# Fitting a helical minibinder to a Csu type fimbrial protein

How does a protein grip a surface that offers little to bury? This site on a Csu type fimbrial protein from Halomonas consists of strands and loops rich in serine and threonine, with several acidic side chains and few large hydrophobic ones. Water already serves such polar groups well, so a binder must replace the hydrogen bonds it displaces.

The target sequence, possibly one domain of the protein: MSVVSPSGTCASGTCRLAIPTSHRPLRWLVGGALALAAGATQAQCSVSASGLDFAGYDVFSAAHNDSTATITVICSETTEYSLALSSANGSPQQPLLSSSIDTLDYQLHQDAARSSVWGEGSFALSSSTDGTEEHTVYGRIPAGQNVRVGNYTDIITVTLEF

The starting minibinder, 94 residues long: MRLYEEEREFLKIILSLAERDLEDLKENPDNEELVKYIKKKMKIILRALMEKAPGDPDLVDKLEKDYKQVSSANSEELIEFLENMIREFRKELQ

The predicted pose of the binder on its target:
Amino acid sequence: MSVVSPSGTCASGTCRLAIPTSHRPLRWLVGGALALAAGATQAQCSVSASGLDFAGYDVFSAAHNDSTATITVICSETTEYSLALSSANGSPQQPLLSSSIDTLDYQLHQDAARSSVWGEGSFALSSSTDGTEEHTVYGRIPAGQNVRVGNYTDIITVTLEF
Amino acid sequence: MRLYEEEREFLKIILSLAERDLEDLKENPDNEELVKYIKKKMKIILRALMEKAPGDPDLVDKLEKDYKQVSSANSEELIEFLENMIREFRKELQ
Repeated sequence: MSVVSPSGTCASGTCRLAIPTSHRPLRWLVGGALALAAGATQAQCSVSASGLDFAGYDVFSAAHNDSTATITVICSETTEYSLALSSANGSPQQPLLSSSIDTLDYQLHQDAARSSVWGEGSFALSSSTDGTEEHTVYGRIPAGQNVRVGNYTDIITVTLEF
Repeated sequence: MRLYEEEREFLKIILSLAERDLEDLKENPDNEELVKYIKKKMKIILRALMEKAPGDPDLVDKLEKDYKQVSSANSEELIEFLENMIREFRKELQ
């Protein structure tokens, strides 16, 4: 029996986060008759995340390999924001865990039923908070993938826009 | 504390939120719903800080103690906790 051990943590326990420095990108948010004027030099929101760790993947198992991670948004004032996830090894809505010689498909979801993909653009999560908000990332490695034994990893970048 | 620029911004945001919550609590110290709400926010913040400190077991131990203290705090104890945390963060950000 081949046992695949994905170490698909979210970047070794550190999700490097691109945090806007209180400016919206001018190119895509031209809704603003409002002040694209000098954003404050201080960020009003920050994000952190736990790792996403899948247990060993059994290529003979009929069950999906599911796991979760937590993304926390902390804002000093009431803020509407979006959270996008991107995969280093795959594409935004088609993430991959990679070893030196093989790949293992997985997916990230916004909901426990795993029916809403979490990615970029229209697949980003939109929310608001008046201080703190926690969001659960629902991960799945689908059953039935025949892959070589190895150490499978990916790096997920969490992007907070507000 | 060993602070990179991103960690400094994170602490500044927490400091601003804590200062707002402390002011609200001092103006309404008998409001039980406000106490519960602020405790919930502080517990989330403390967990987020633990996530950023996995390589520092002494800091993790301190944050776990802070979490327990907040969890059992009454209004006066929560005020004191916030005042201490604000003081510590201001010192770190100097």

All structures and binding effects here come from computation, and none has been measured. Each mutant is built on and compared with the baseline, the best design so far. Binder helices 1 and 2 face the target, and every swap is in the binder.

## 1. S16N and E51K

What happens with S16N in helix 1 and a charge reversal, E51K, in helix 2? The mutant performs about the same in silico, so the baseline stays. The asparagine grazes target Q42 and S76, while position 51 loses its packing against target S50. The binder shifts and gains hydrogen bonds to target S7 and G8, which may offset that loss.

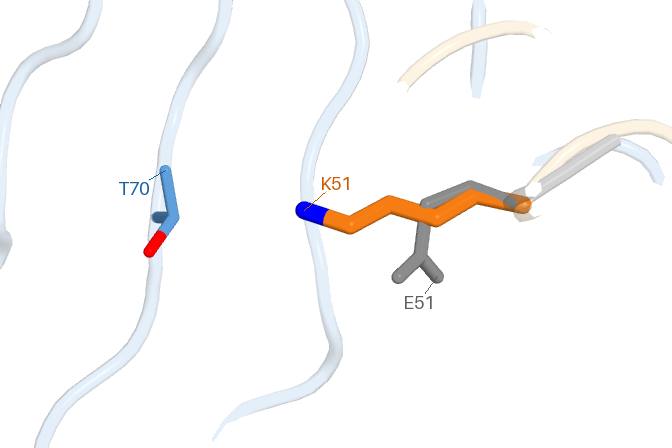
E51K near target T70, with the old binder overlaid on the new pose, the old side chain gray, the new one orange and the target blue. Only one of the repeated predictions is pictured each time, with dashes for its possible hydrogen bonds; a bond that most other predictions lack is treated as absent in the text.

## 2. L17K and Y37F

How does the binder take L17K in helix 1 with Y37F in helix 2? It underperforms severely in silico. In the baseline, L17 rests against target G131 and Y37 hydrogen-bonds to target D130, but the mutant cannot be placed reliably. Burying a charge or losing the hydroxyl could each be responsible.

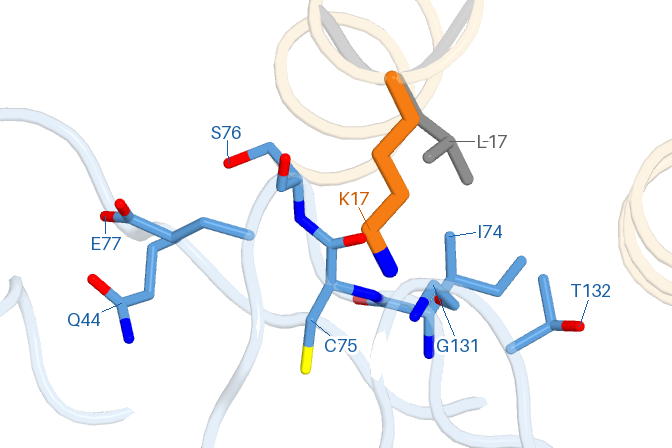
L17K overlaid on the baseline pose, near target I74, S76 and G131.

## 3. R20I and I44L

What about R20I in helix 1 alongside I44L in helix 2? The pair is computed to be strongly unfavorable. Binder R20 donates hydrogen bonds to the backbone of target S76 and D130, and binder I44 lies against target T132 and E134. No dependable complex emerges for the mutant. Isoleucine's side chain cannot make arginine's bonds, though either swap might be at fault.

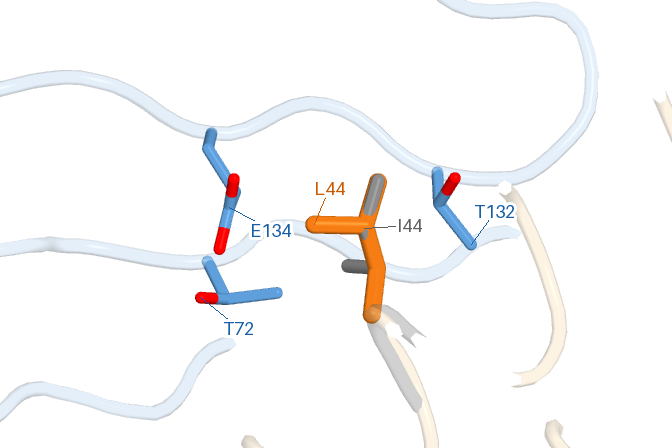
I44L overlaid on the baseline pose, beside target T72, T132 and E134.

## 4. R20Y

What does R20Y do alone? It underperforms the baseline by a wide margin in silico, leaving the binder's placement uncertain. This time position 20 is isolated. A rigid ring with one hydroxyl probably cannot reach the backbone of both target loops as the flexible, positively charged arginine does.

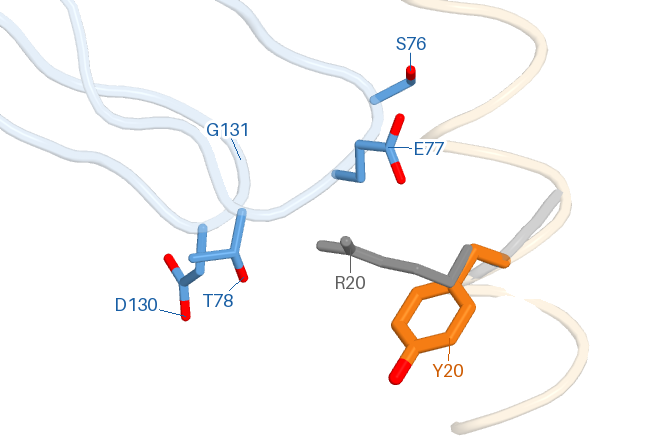
R20Y overlaid on the baseline pose, near target S76, E77 and D130.

## 5. R20Q and I44L

And if I44L is paired with R20Q? This too is computed to be highly unfavorable, with no trustworthy bound arrangement. Glutamine can donate hydrogen bonds, but it is shorter than arginine and uncharged, so it may suit the loops at target S76 and D130 poorly. The effect of I44L itself remains unknown.

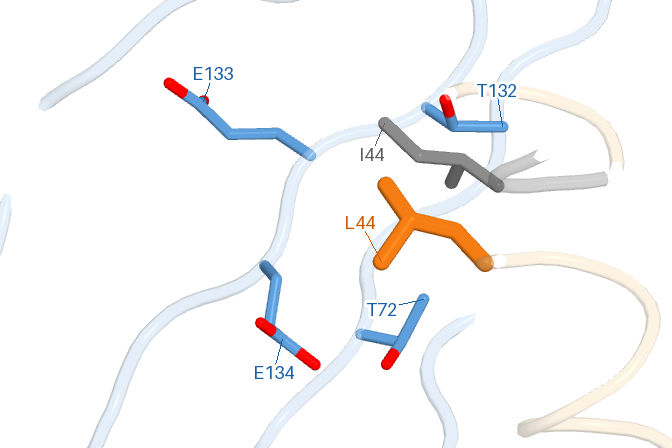
I44L with target T72, T132, E133 and E134.

## 6. I13V and I44T

What comes of shrinking two isoleucines, with I13V in helix 1 and I44T in helix 2? The mutant far outperforms in silico and becomes the baseline. Valine gives up target A43 and S76 but stays against Q44, C45, S46, I74 and C75. Threonine still meets target T132 and E134, bringing a hydroxyl to these polar neighbors.

Elsewhere, binder F10 reaches target V47, and binder S16 hydrogen-bonds to target Q42. Smaller side chains may let the helices settle better, but neither swap can claim the gain alone.

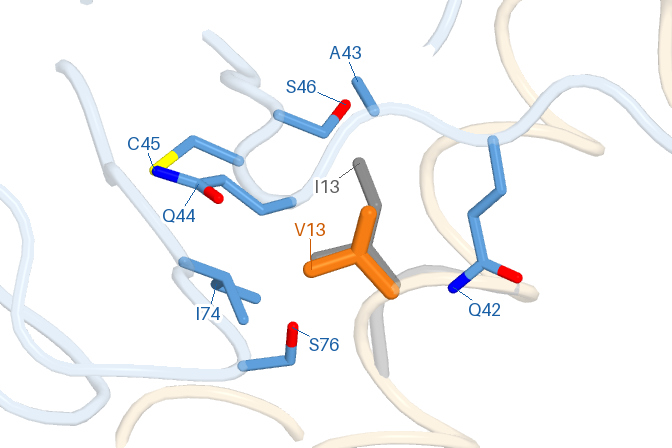
I13V near target Q44, C45, S46 and I74, with the old binder overlaid on the new pose.

## 7. E9N and Y37K

How do E9N in helix 1 and Y37K in helix 2 fare? They are computed to be favorable, and both are carried forward. As the binder shifts, position 9 trades glancing contacts with target Q42, A43 and S46 for packing against A35. Position 37 loses its faint touch on target D130, and binder K12 loses a backbone hydrogen bond with target Q42. These contacts hardly explain the gain, though a more positive binder may suit an acidic site.

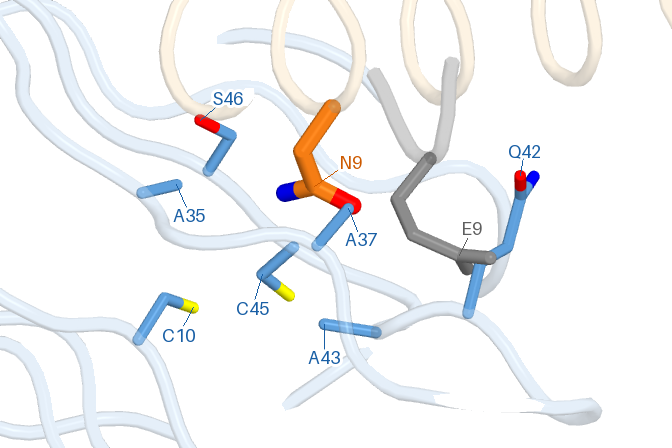
E9N among target A35, Q42, A43 and S46.

## 8. R20E and A48S

What follows from R20E together with A48S in helix 2? The design underperforms heavily in silico. Glutamate only brushes target S76, and arginine's bonds to the target backbone vanish. In the shifted pose, binder position 48 exchanges packing against target T72 for a hydrogen bond to the target's own S48, and binder K37 forms a salt bridge with target D130. These gains seem too small to pay for replacing a donor with an acid near D130.

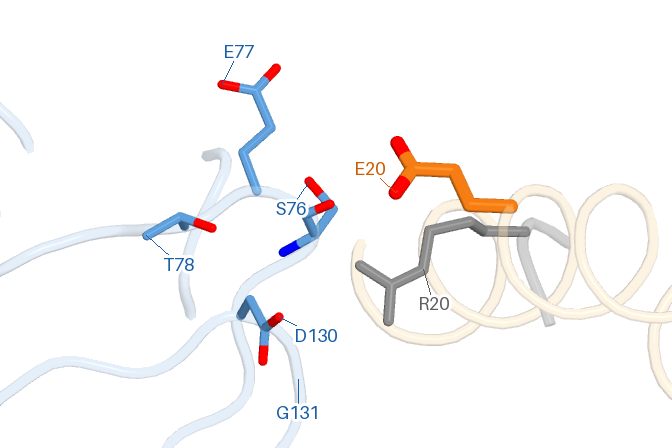
R20E facing target S76, E77 and D130.

## 9. L3F and E5D

What is the effect of L3F and E5D, early in helix 1? They are computed to be roughly neutral and are not kept. The pose moves, but neither position holds a lasting target contact before or after, which probably explains the indifference.

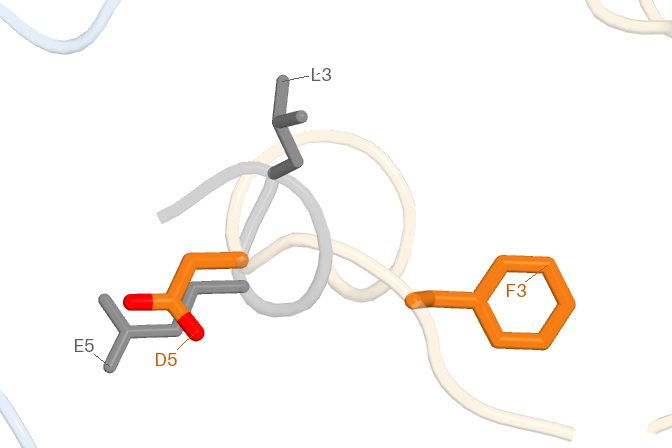
L3F and E5D, with the old binder overlaid on the new pose and no target residue near enough to draw.

## 10. E6Q

What if E6Q removes a charge from helix 1? The mutant roughly ties in silico, and the baseline stands. A marginal contact with target L34 disappears and the binder shifts. The hydrogen bond to the backbone of target D130 passes from binder R20 to binder K41, perhaps an even trade.

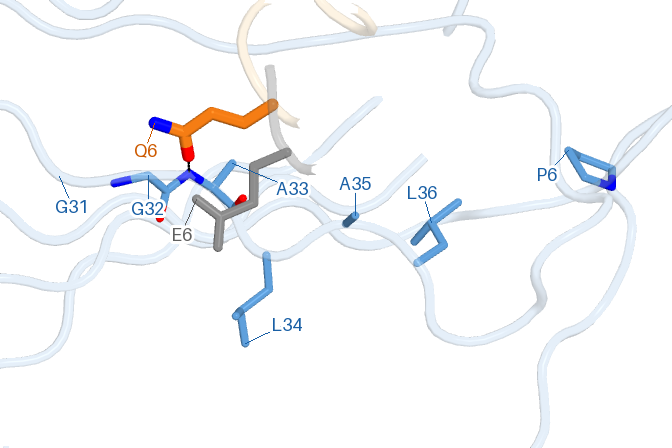
E6Q near target P6, A33, L34 and A35.

## 11. E6D and K41T

Where does E6D lead when joined by K41T in helix 2? The computed result is essentially unchanged, so neither is adopted. Aspartate loses the light touch on target L34, and threonine only skims target T132, where lysine lay against both G131 and T132. The shifted pose may compensate, since binder L17 meets target S76 and binder K37 pairs with target D130.

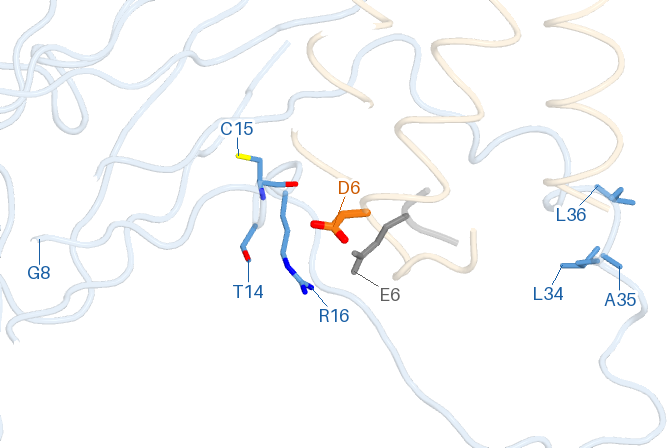
E6D near target G8, R16 and L34.

## 12. L17F and K52R

How does L17F combine with K52R in helix 2? The combination is computed to be very unfavorable, and no convincing pose remains. In the baseline, L17 sits against target G131, while K52 just grazes target G32 and S48. Packing against glycine means lying close to the backbone, where a ring may not fit, although K52R could contribute too.

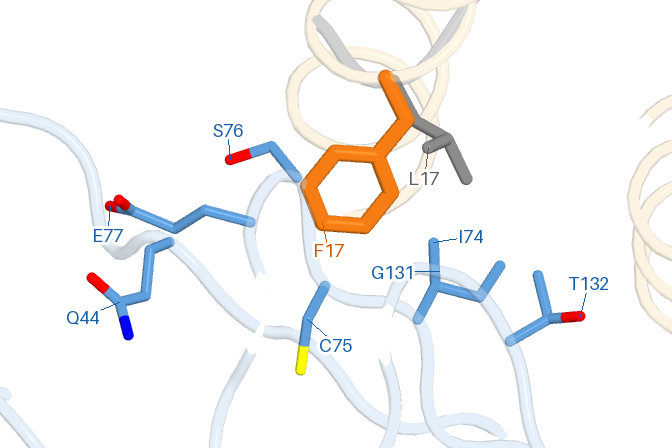
L17F overlaid on the baseline pose, near target I74, S76 and G131.

## 13. K41N

What does the single swap K41N bring? It outperforms in silico and joins the baseline. Asparagine keeps lysine's packing against target G131 and T132 and adds hydrogen bonds to both the backbone and side chain of T132. Its amide seems to have a reach and geometry that lysine and threonine lack here.

Binder E6, L17 and R20 also gain packing against target G8, S76 and D130 respectively, although R20 releases the S76 backbone.

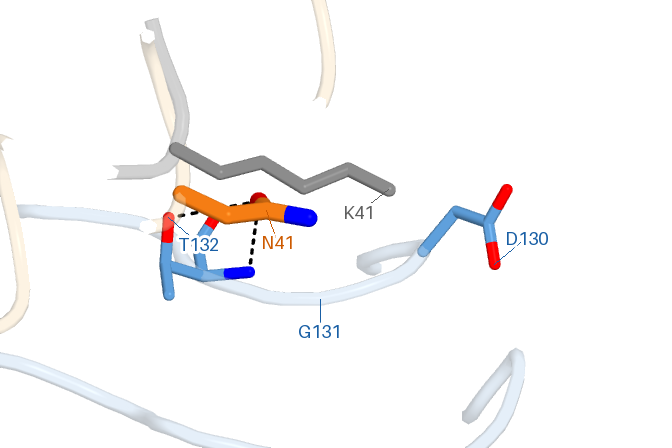
K41N beside target D130, G131 and T132.

## 14. I45K and K52R

What happens when helix 2 takes both I45K and K52R? The mutant underperforms drastically in silico and cannot be positioned with confidence. In the baseline, I45 leans on target T132 and K52 hydrogen-bonds to target S7. Burying a lysine is a plausible cause, but K52R now appears in two large losses and cannot be cleared.

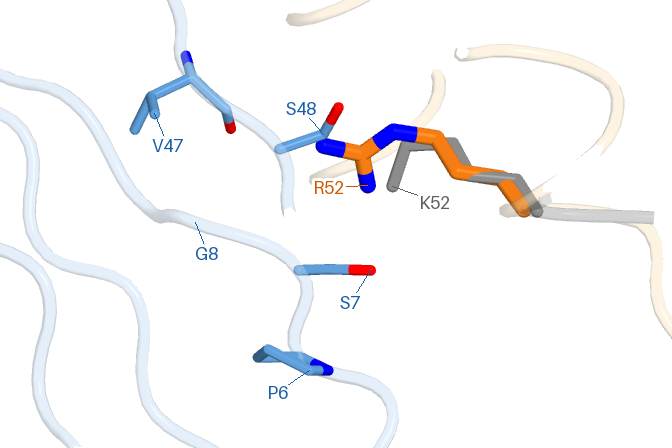
K52R overlaid on the baseline pose, near target S7, G8 and S48.

## 15. N9I and E51Q

How do N9I and E51Q compare with the baseline? They come out about level in silico and are left behind. Isoleucine brushes target L34, where asparagine by now has no stable partner, and glutamine adds a faint touch on target T70 to that on S50. Binder E6 loses its packing against target G8. Such peripheral contacts appear to count for little.

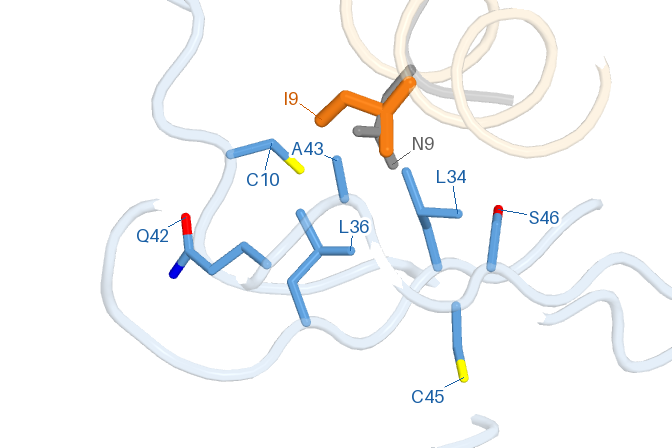
N9I near target L34, L36 and Q42.

## What the target asks of a binder

The best design is mutant 13, which carries E9N, I13V, Y37K, K41N and I44T. It far outperforms the start in silico, with a confidently predicted interface.

Its sequence: MRLYEEERNFLKVILSLAERDLEDLKENPDNEELVKKIKKNMKTILRALMEKAPGDPDLVDKLEKDYKQVSSANSEELIEFLENMIREFRKELQ

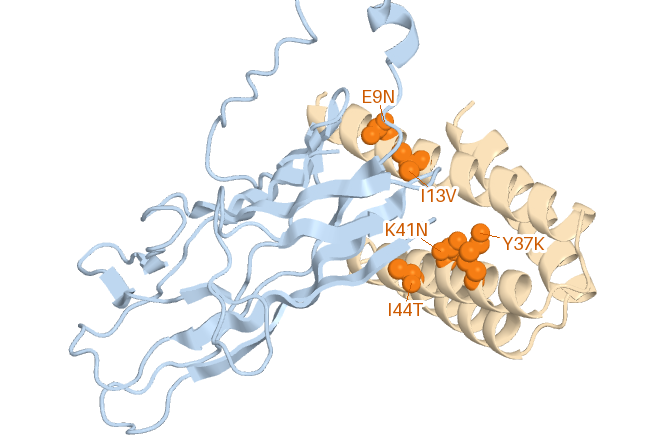
The whole final complex, with the target pale blue, the binder pale orange and the side chains that differ from the start as orange spheres.

On helix 1, the predictions favor a compact hydrophobic patch: binder F10, V13 and I14 around target I74, with L17 against target S76 and G131. Beside it they favor arginine at position 20, which offers target D130 a backbone hydrogen bond and a salt bridge.

On helix 2, they favor short polar side chains that hydrogen-bond to target T132. The case is clearest for binder N41, since T44 arrives together with V13. Binder I45 packs against that same threonine, while binder K37 and R47 form salt bridges with target D130 and E134 respectively.

The predictions argue against replacing binder R20. More tentatively, because those swaps come in pairs, they discourage a charge or ring at position 17, lysine at 45 and arginine at 52. Binder positions 3, 5, 6 and 51 appear tolerant, with little predicted binding to gain from the swaps tried there.